# Mutating a minibinder against an Accumulibacter cytochrome c5 family protein

The binder covered a largely helical surface on a cytochrome c5 family protein from Accumulibacter sp., laying its β-strands across helices, a short loop and the C-terminal tail. All structures and binding changes here were computed, and none was measured in the lab.

Target: MKKANLARHRSRLPLAALLLGLFPLVSHAADRSGKEVVDTVCIACHGPGKDGAPKIGDIDAWKPRLQNGVAPLVNSAIGGHKGMPARGGMASLSDAEIRAAVNCMVGQTAGAAVKQH

Starting binder, 92 residues: QIYKKNGIYYLKMELEDGSIIRALVFEAKGNTSVIMMILNEDGEKTGTFLIIFDKDTKEPKSFSELFGEEDLSEEEAIELAKQILEIVEENQ

Predicted structure:
Amino acid sequence: MKKANLARHRSRLPLAALLLGLFPLVSHAADRSGKEVVDTVCIACHGPGKDGAPKIGDIDAWKPRLQNGVAPLVNSAIGGHKGMPARGGMASLSDAEIRAAVNCMVGQTAGAAVKQH
Amino acid sequence: QIYKKNGIYYLKMELEDGSIIRALVFEAKGNTSVIMMILNEDGEKTGTFLIIFDKDTKEPKSFSELFGEEDLSEEEAIELAKQILEIVEENQ
């Protein structure tokens, strides 16, 4: 019940005086979905497994990386690590967008694994 | 309904409300990982969770909701994951 939902009339405040046509298009959800980020940014390396990137769908490649939860993966993606550029190479991605993308890749990989068994 | 391949246990269980859980359980470096996917009666995925437990103490160390509209609280998800681990241990 928190996240007060002003959806009924979101365009927002008079504050709104805001800059005119640039901001009110957003209902305070400026972030892209995890799937959108994966499909547009992460897939280039995590689709084919470029340079040792764990492939989406390859649960065996993801297992050793998941041992401490998702947070270390998110942190590594934000800062870059082991041939993975910081933020997947797109500096404009927010921390929340990176977290959503990591969650999405892990979820898709788990989903693929259970479909095979 | 439990199946093992390549060090991963795959498990399917039905909840009292008709929902289905599909889970993966595996161990790495002193931790046990549980990934649970919740599906409703129509087969639609409504949630996905990753819970990490210490292998020796069985205490939860990490909780992540990977996908979902919050069908389960963190406490409920961890409790389900513990039940999944009990089933896996009984089948080892």

Mutations always refer to the binder, and each mutant was made from the running best. Both chains have an L66, so watch which is meant.

## 1. A28→I and I84→V

The modeled complex suggested that A28→I with I84→V tightened binding relative to the starting design. On strand 3, A28 had touched only target Q67, whereas the larger isoleucine also reached K63 and P64. Helix position 84 made no steady target contact either way. The added packing was the likelier cause, though neither mutation was tested alone. Both were carried forward.

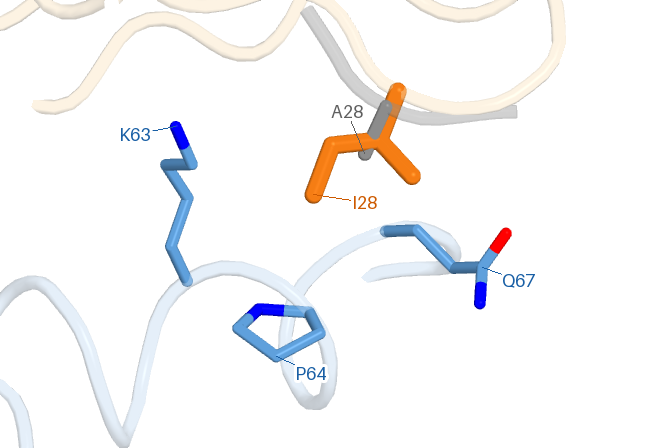
A28→I beside target K63, P64 and Q67, with the old side chain gray, the new one orange and target residues blue. These views use one predicted model apiece and draw its polar contacts as dashes; the text counts only contacts that most of the models share.

## 2. Y10→K

Y10→K was predicted to preserve affinity. The strand 2 tyrosine had rested against target A113, V114 and H117. Lysine instead hydrogen-bonded to the A113 backbone as the pose shifted, perhaps an even trade. The running best kept tyrosine.

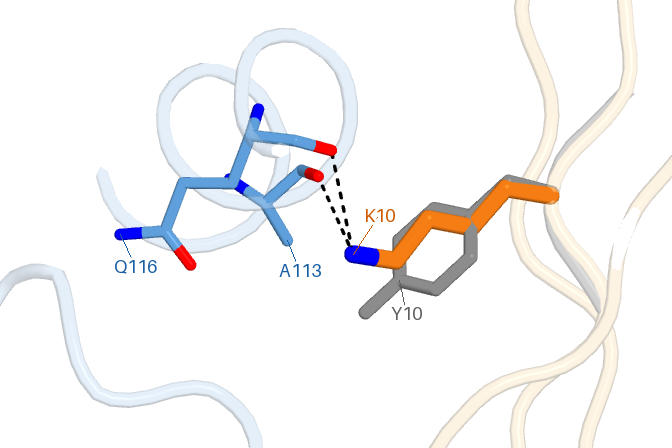
Y10→K near target A113 and Q116, with the old binder overlaid on the new pose.

## 3. R22→K

R22→K versus the running best: computed to be equivalent. On strand 3, lysine still lay against target V114 but lost arginine's hydrogen bonds to the V114 and H117 backbone, so those bonds seemed dispensable. Arginine stayed.

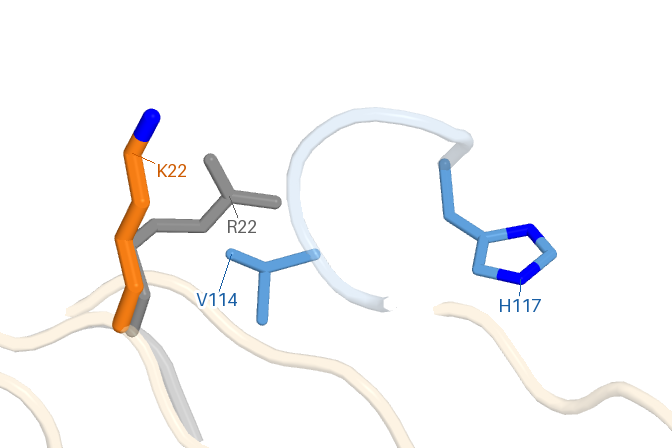
R22→K beside target V114 and H117.

## 4. I52→N

The model suggested that I52→N left binding unchanged, and it was not kept. Isoleucine on strand 5 had contacted target Q67 and G69. Asparagine still touched Q67 and hydrogen-bonded to the backbone of target L66 and Q67, which may have compensated for lost nonpolar contact.

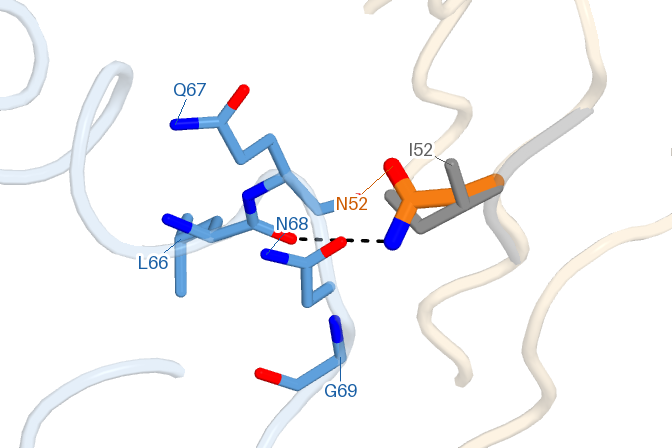
I52→N near target L66 through G69, with the old binder overlaid on the new pose.

## 5. I35→V

I35→V was modeled as affinity-preserving. The shorter strand 4 side chain only grazed target A110, while binder L50 and I52 picked up contacts with target L66 and N68, possibly offsetting the loss. Isoleucine was retained.

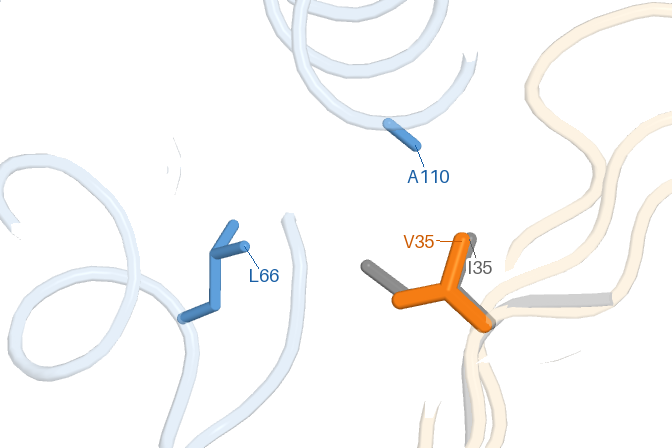
I35→V near target L66 and A110.

## 6. L66→N

L66→N versus the running best: predicted to be weaker. This strand 6 leucine had nestled against target N103 and V106, but asparagine made no steady contact. A polar amide was probably a poor partner for valine's nonpolar surface. The mutation was dropped.

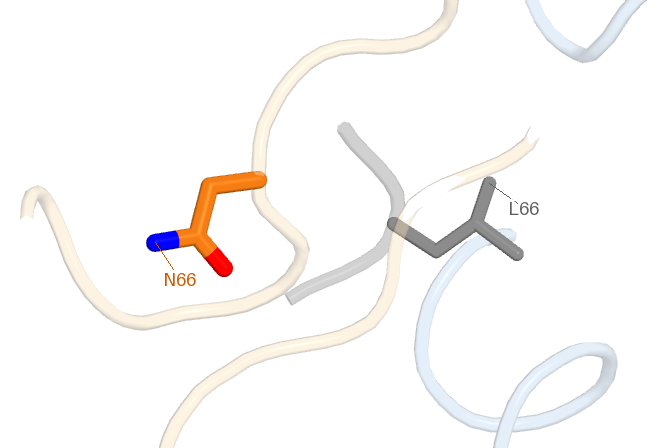
L66→N with the old binder overlaid on the new pose and no target residue close enough to draw.

## 7. F26→Q and N31→L

The modeled complex suggested that F26→Q with N31→L loosened binding sharply, and neither was kept. On strand 3, phenylalanine had contacted target K63 and L66, while glutamine reached only K63. On strand 4, leucine could not reproduce N31's hydrogen bonds to target N68 and the Q67 backbone. Either change could have contributed.

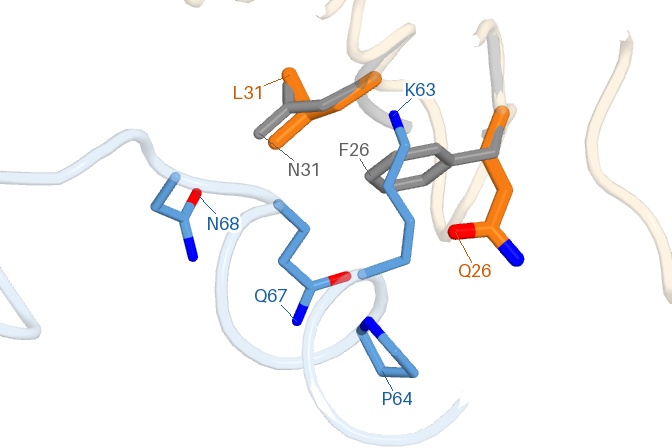
F26→Q and N31→L near target K63, P64, Q67 and N68, with the old binder overlaid on the new pose.

## 8. F26→D

F26→D was predicted to lower affinity greatly and was discarded. Aspartate lost target L66 and scarcely reached K63, despite their opposite charges. The site apparently preferred a large nonpolar group against the lysine's hydrocarbon stem, which would also fit the glutamine result.

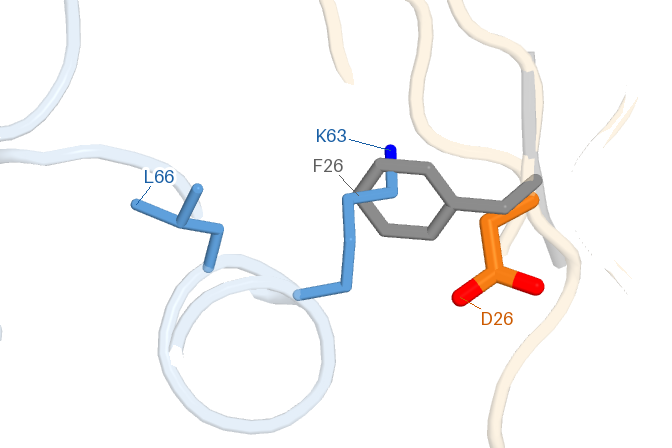
F26→D near target K63 and L66.

## 9. Y3→N and L66→V

Y3→N with L66→V versus the running best: equivalent in the prediction. On strand 1, asparagine gave up most of tyrosine's contact with target H117. Valine maintained the packing on target N103 and V106, suggesting that a smaller nonpolar residue could serve there. Neither was adopted.

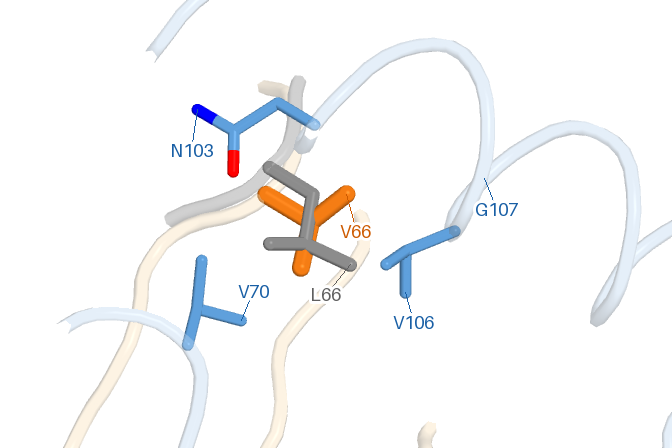
L66→V beside target V70, N103, V106 and G107.

## 10. M37→I

The model suggested that M37→I tightened binding, and it joined the running best. Both side chains reached from strand 4 to target A110 and V114, so the contacts alone did not explain the gain. The pose shifted, and the stiffer, β-branched isoleucine may have suited the strand and this nonpolar patch better.

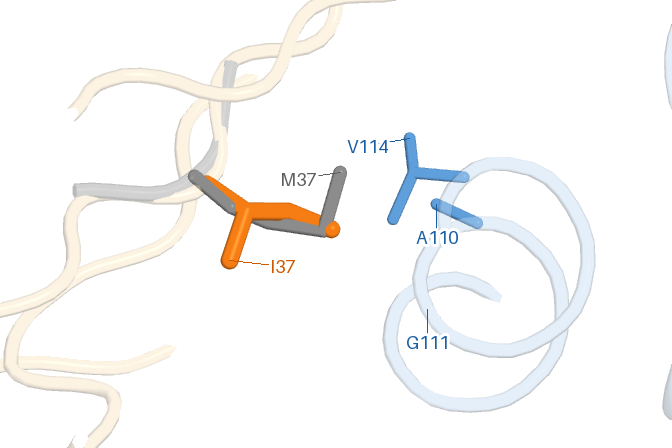
M37→I beside target A110, G111 and V114.

## 11. R22→Y and L66→N

R22→Y with L66→N was modeled as strongly affinity-lowering and was set aside. Tyrosine kept contact with target V114 but lost arginine's backbone hydrogen bonds. N66 bonded to the target N103 backbone while giving up V70 and V106. The pose also shifted, and binder N31 lost its hydrogen bonds. L66→N had already hurt alone in an earlier background, so tyrosine's share remained uncertain.

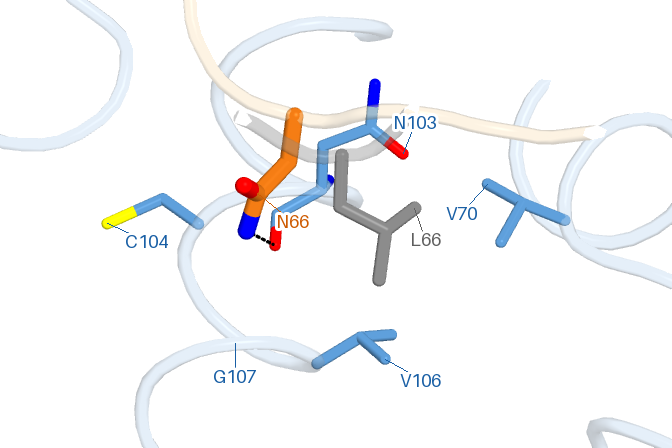
L66→N near target V70, N103, V106 and G107.

## 12. A23→I and L24→A

A23→I with L24→A versus the running best: computed to be weaker. On strand 3, L24 had bridged target I59, A110 and V114. In the shifted pose, A24 and I23 merely brushed V114. Removing leucine's nonpolar bulk was the plausible cause, although it was not isolated. Neither mutation was kept.

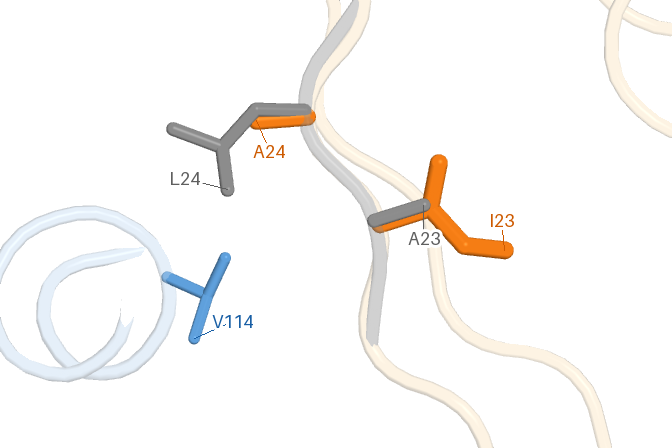
L24→A and A23→I near target V114, with the old binder overlaid on the new pose.

## 13. Y10→F

The modeled complex suggested that Y10→F made no real difference to binding. Phenylalanine covered the same target residues, A113, V114 and H117, implying that the hydroxyl added little. The running best was unchanged.

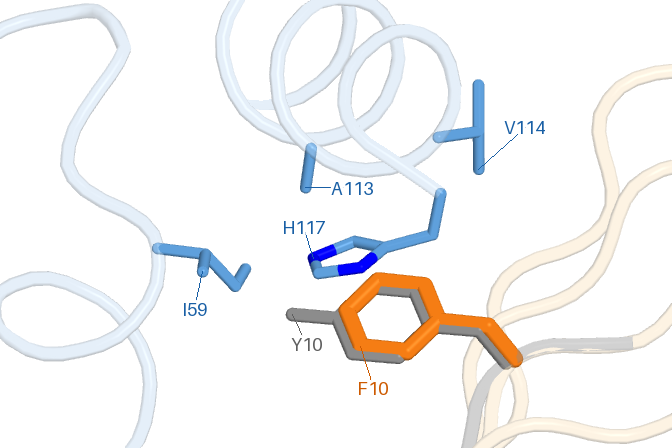
Y10→F near target I59, A113, V114 and H117.

## 14. I52→P and S64→Q

I52→P with S64→Q was predicted to lower affinity, and both were dropped. Proline hardly touched target G69, where isoleucine had packed, while Q64 on strand 6 kept serine's contact with target V70. Since asparagine had been tolerated at 52, proline's missing backbone NH may have disturbed the sheet, though Q64 could not be excluded.

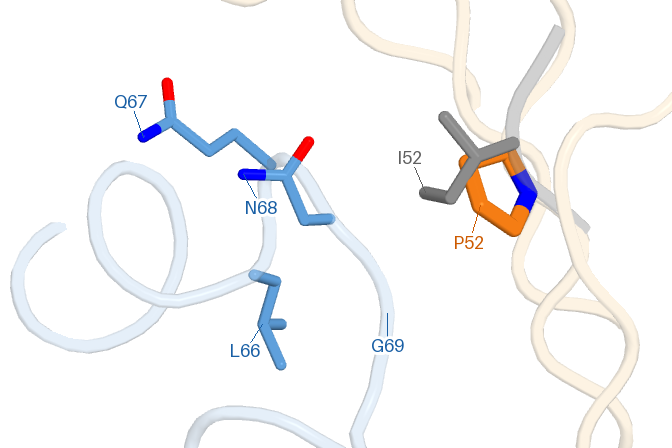
I52→P near target L66 through G69.

## 15. L66→I

L66→I versus the running best: modeled as equivalent. Isoleucine held on to target V70 and N103 but lost V106. Together with the valine result, this suggested that nonpolar character mattered more than exact shape. Leucine stayed.

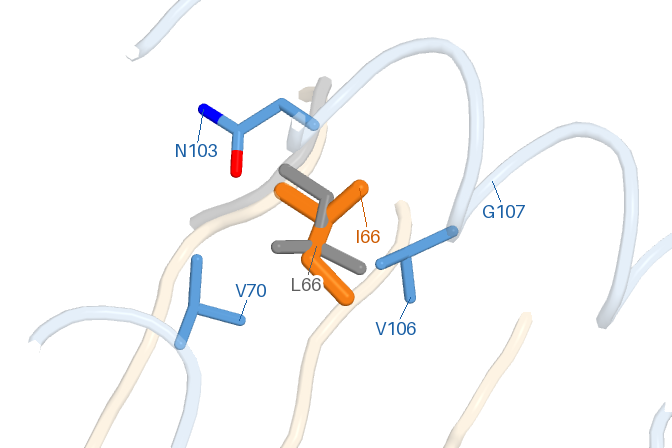
L66→I near target V70, N103, V106 and G107.

## 16. Y10→R and S62→N

The model suggested that Y10→R with S62→N tightened binding, and both were carried forward. Arginine exchanged the ring's packing for hydrogen bonds to target Q116 and the A113 backbone. On strand 6, serine had only skimmed the target loop, whereas asparagine bonded to the N68 backbone. Lysine at 10 had bonded to A113 without benefit, so the Q116 bond, the N68 bond or both may have made the difference.

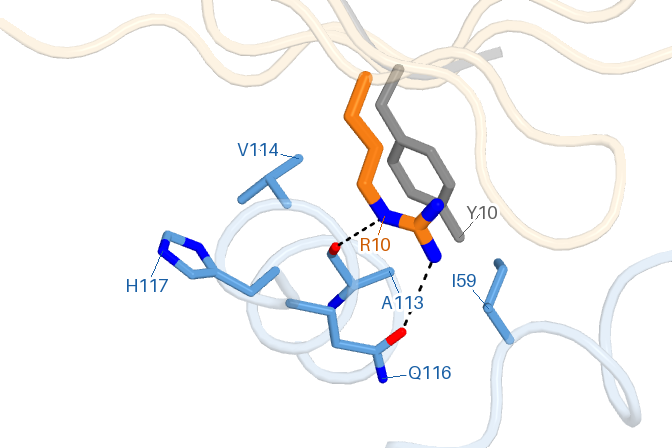
Y10→R near target A113, V114, Q116 and H117.

## 17. N6→E and I8→H

N6→E with I8→H was predicted to lower affinity severely, and neither was kept. Loop position 6 remained only marginally in touch with target D60 and K63. On strand 2, histidine hydrogen-bonded to K63 but lost isoleucine's contact with target I59. The pose shifted, costing binder R10 its A113 bond and I37 its V114 contact. Lost nonpolar packing was a reasonable suspect, as was glutamate's charge near D60.

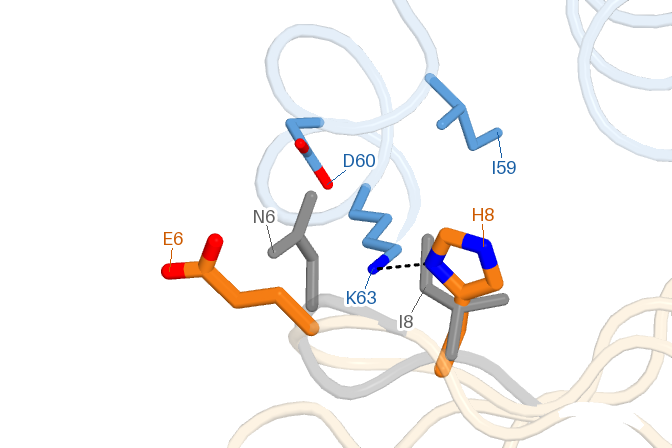
I8→H and N6→E near target I59, D60 and K63, with the old binder overlaid on the new pose.

## The resulting design and what the target favored

The overall best was mutant 16, carrying Y10→R, A28→I, M37→I, S62→N and I84→V. It was predicted to bind far better than the start, with a confidently modeled interface.

Final binder: QIYKKNGIYRLKMELEDGSIIRALVFEIKGNTSVIMIILNEDGEKTGTFLIIFDKDTKEPKNFSELFGEEDLSEEEAIELAKQVLEIVEENQ

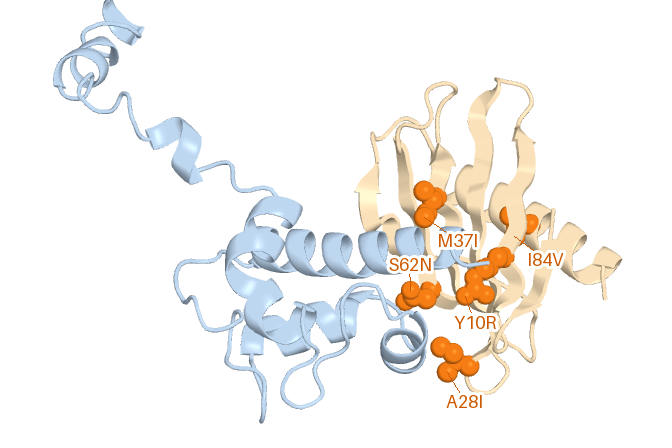
The whole final complex, with the target pale blue, the binder pale orange and side chains that differ from the start as orange spheres.

The predictions favored nonpolar side chains over the target's helices. Binder I8, L24 and I37 together covered target I59, A110 and V114, and F26 and I28 lay along target K63, with I28 also reaching Q67. Binder position 66 suited leucine, isoleucine or valine near target V70, N103 and V106.

At the target's loop and tail, the models favored hydrogen bonding by binder R10 and N62, though only tested as a pair. Positions 10, 22, 35 and 52 each tolerated some substitution.

The clearest things to avoid in these predictions were aspartate at binder position 26 and asparagine at 66. Paired mutations also cautioned, less conclusively, against glutamine at 26, alanine at 24, histidine at 8 and proline at 52.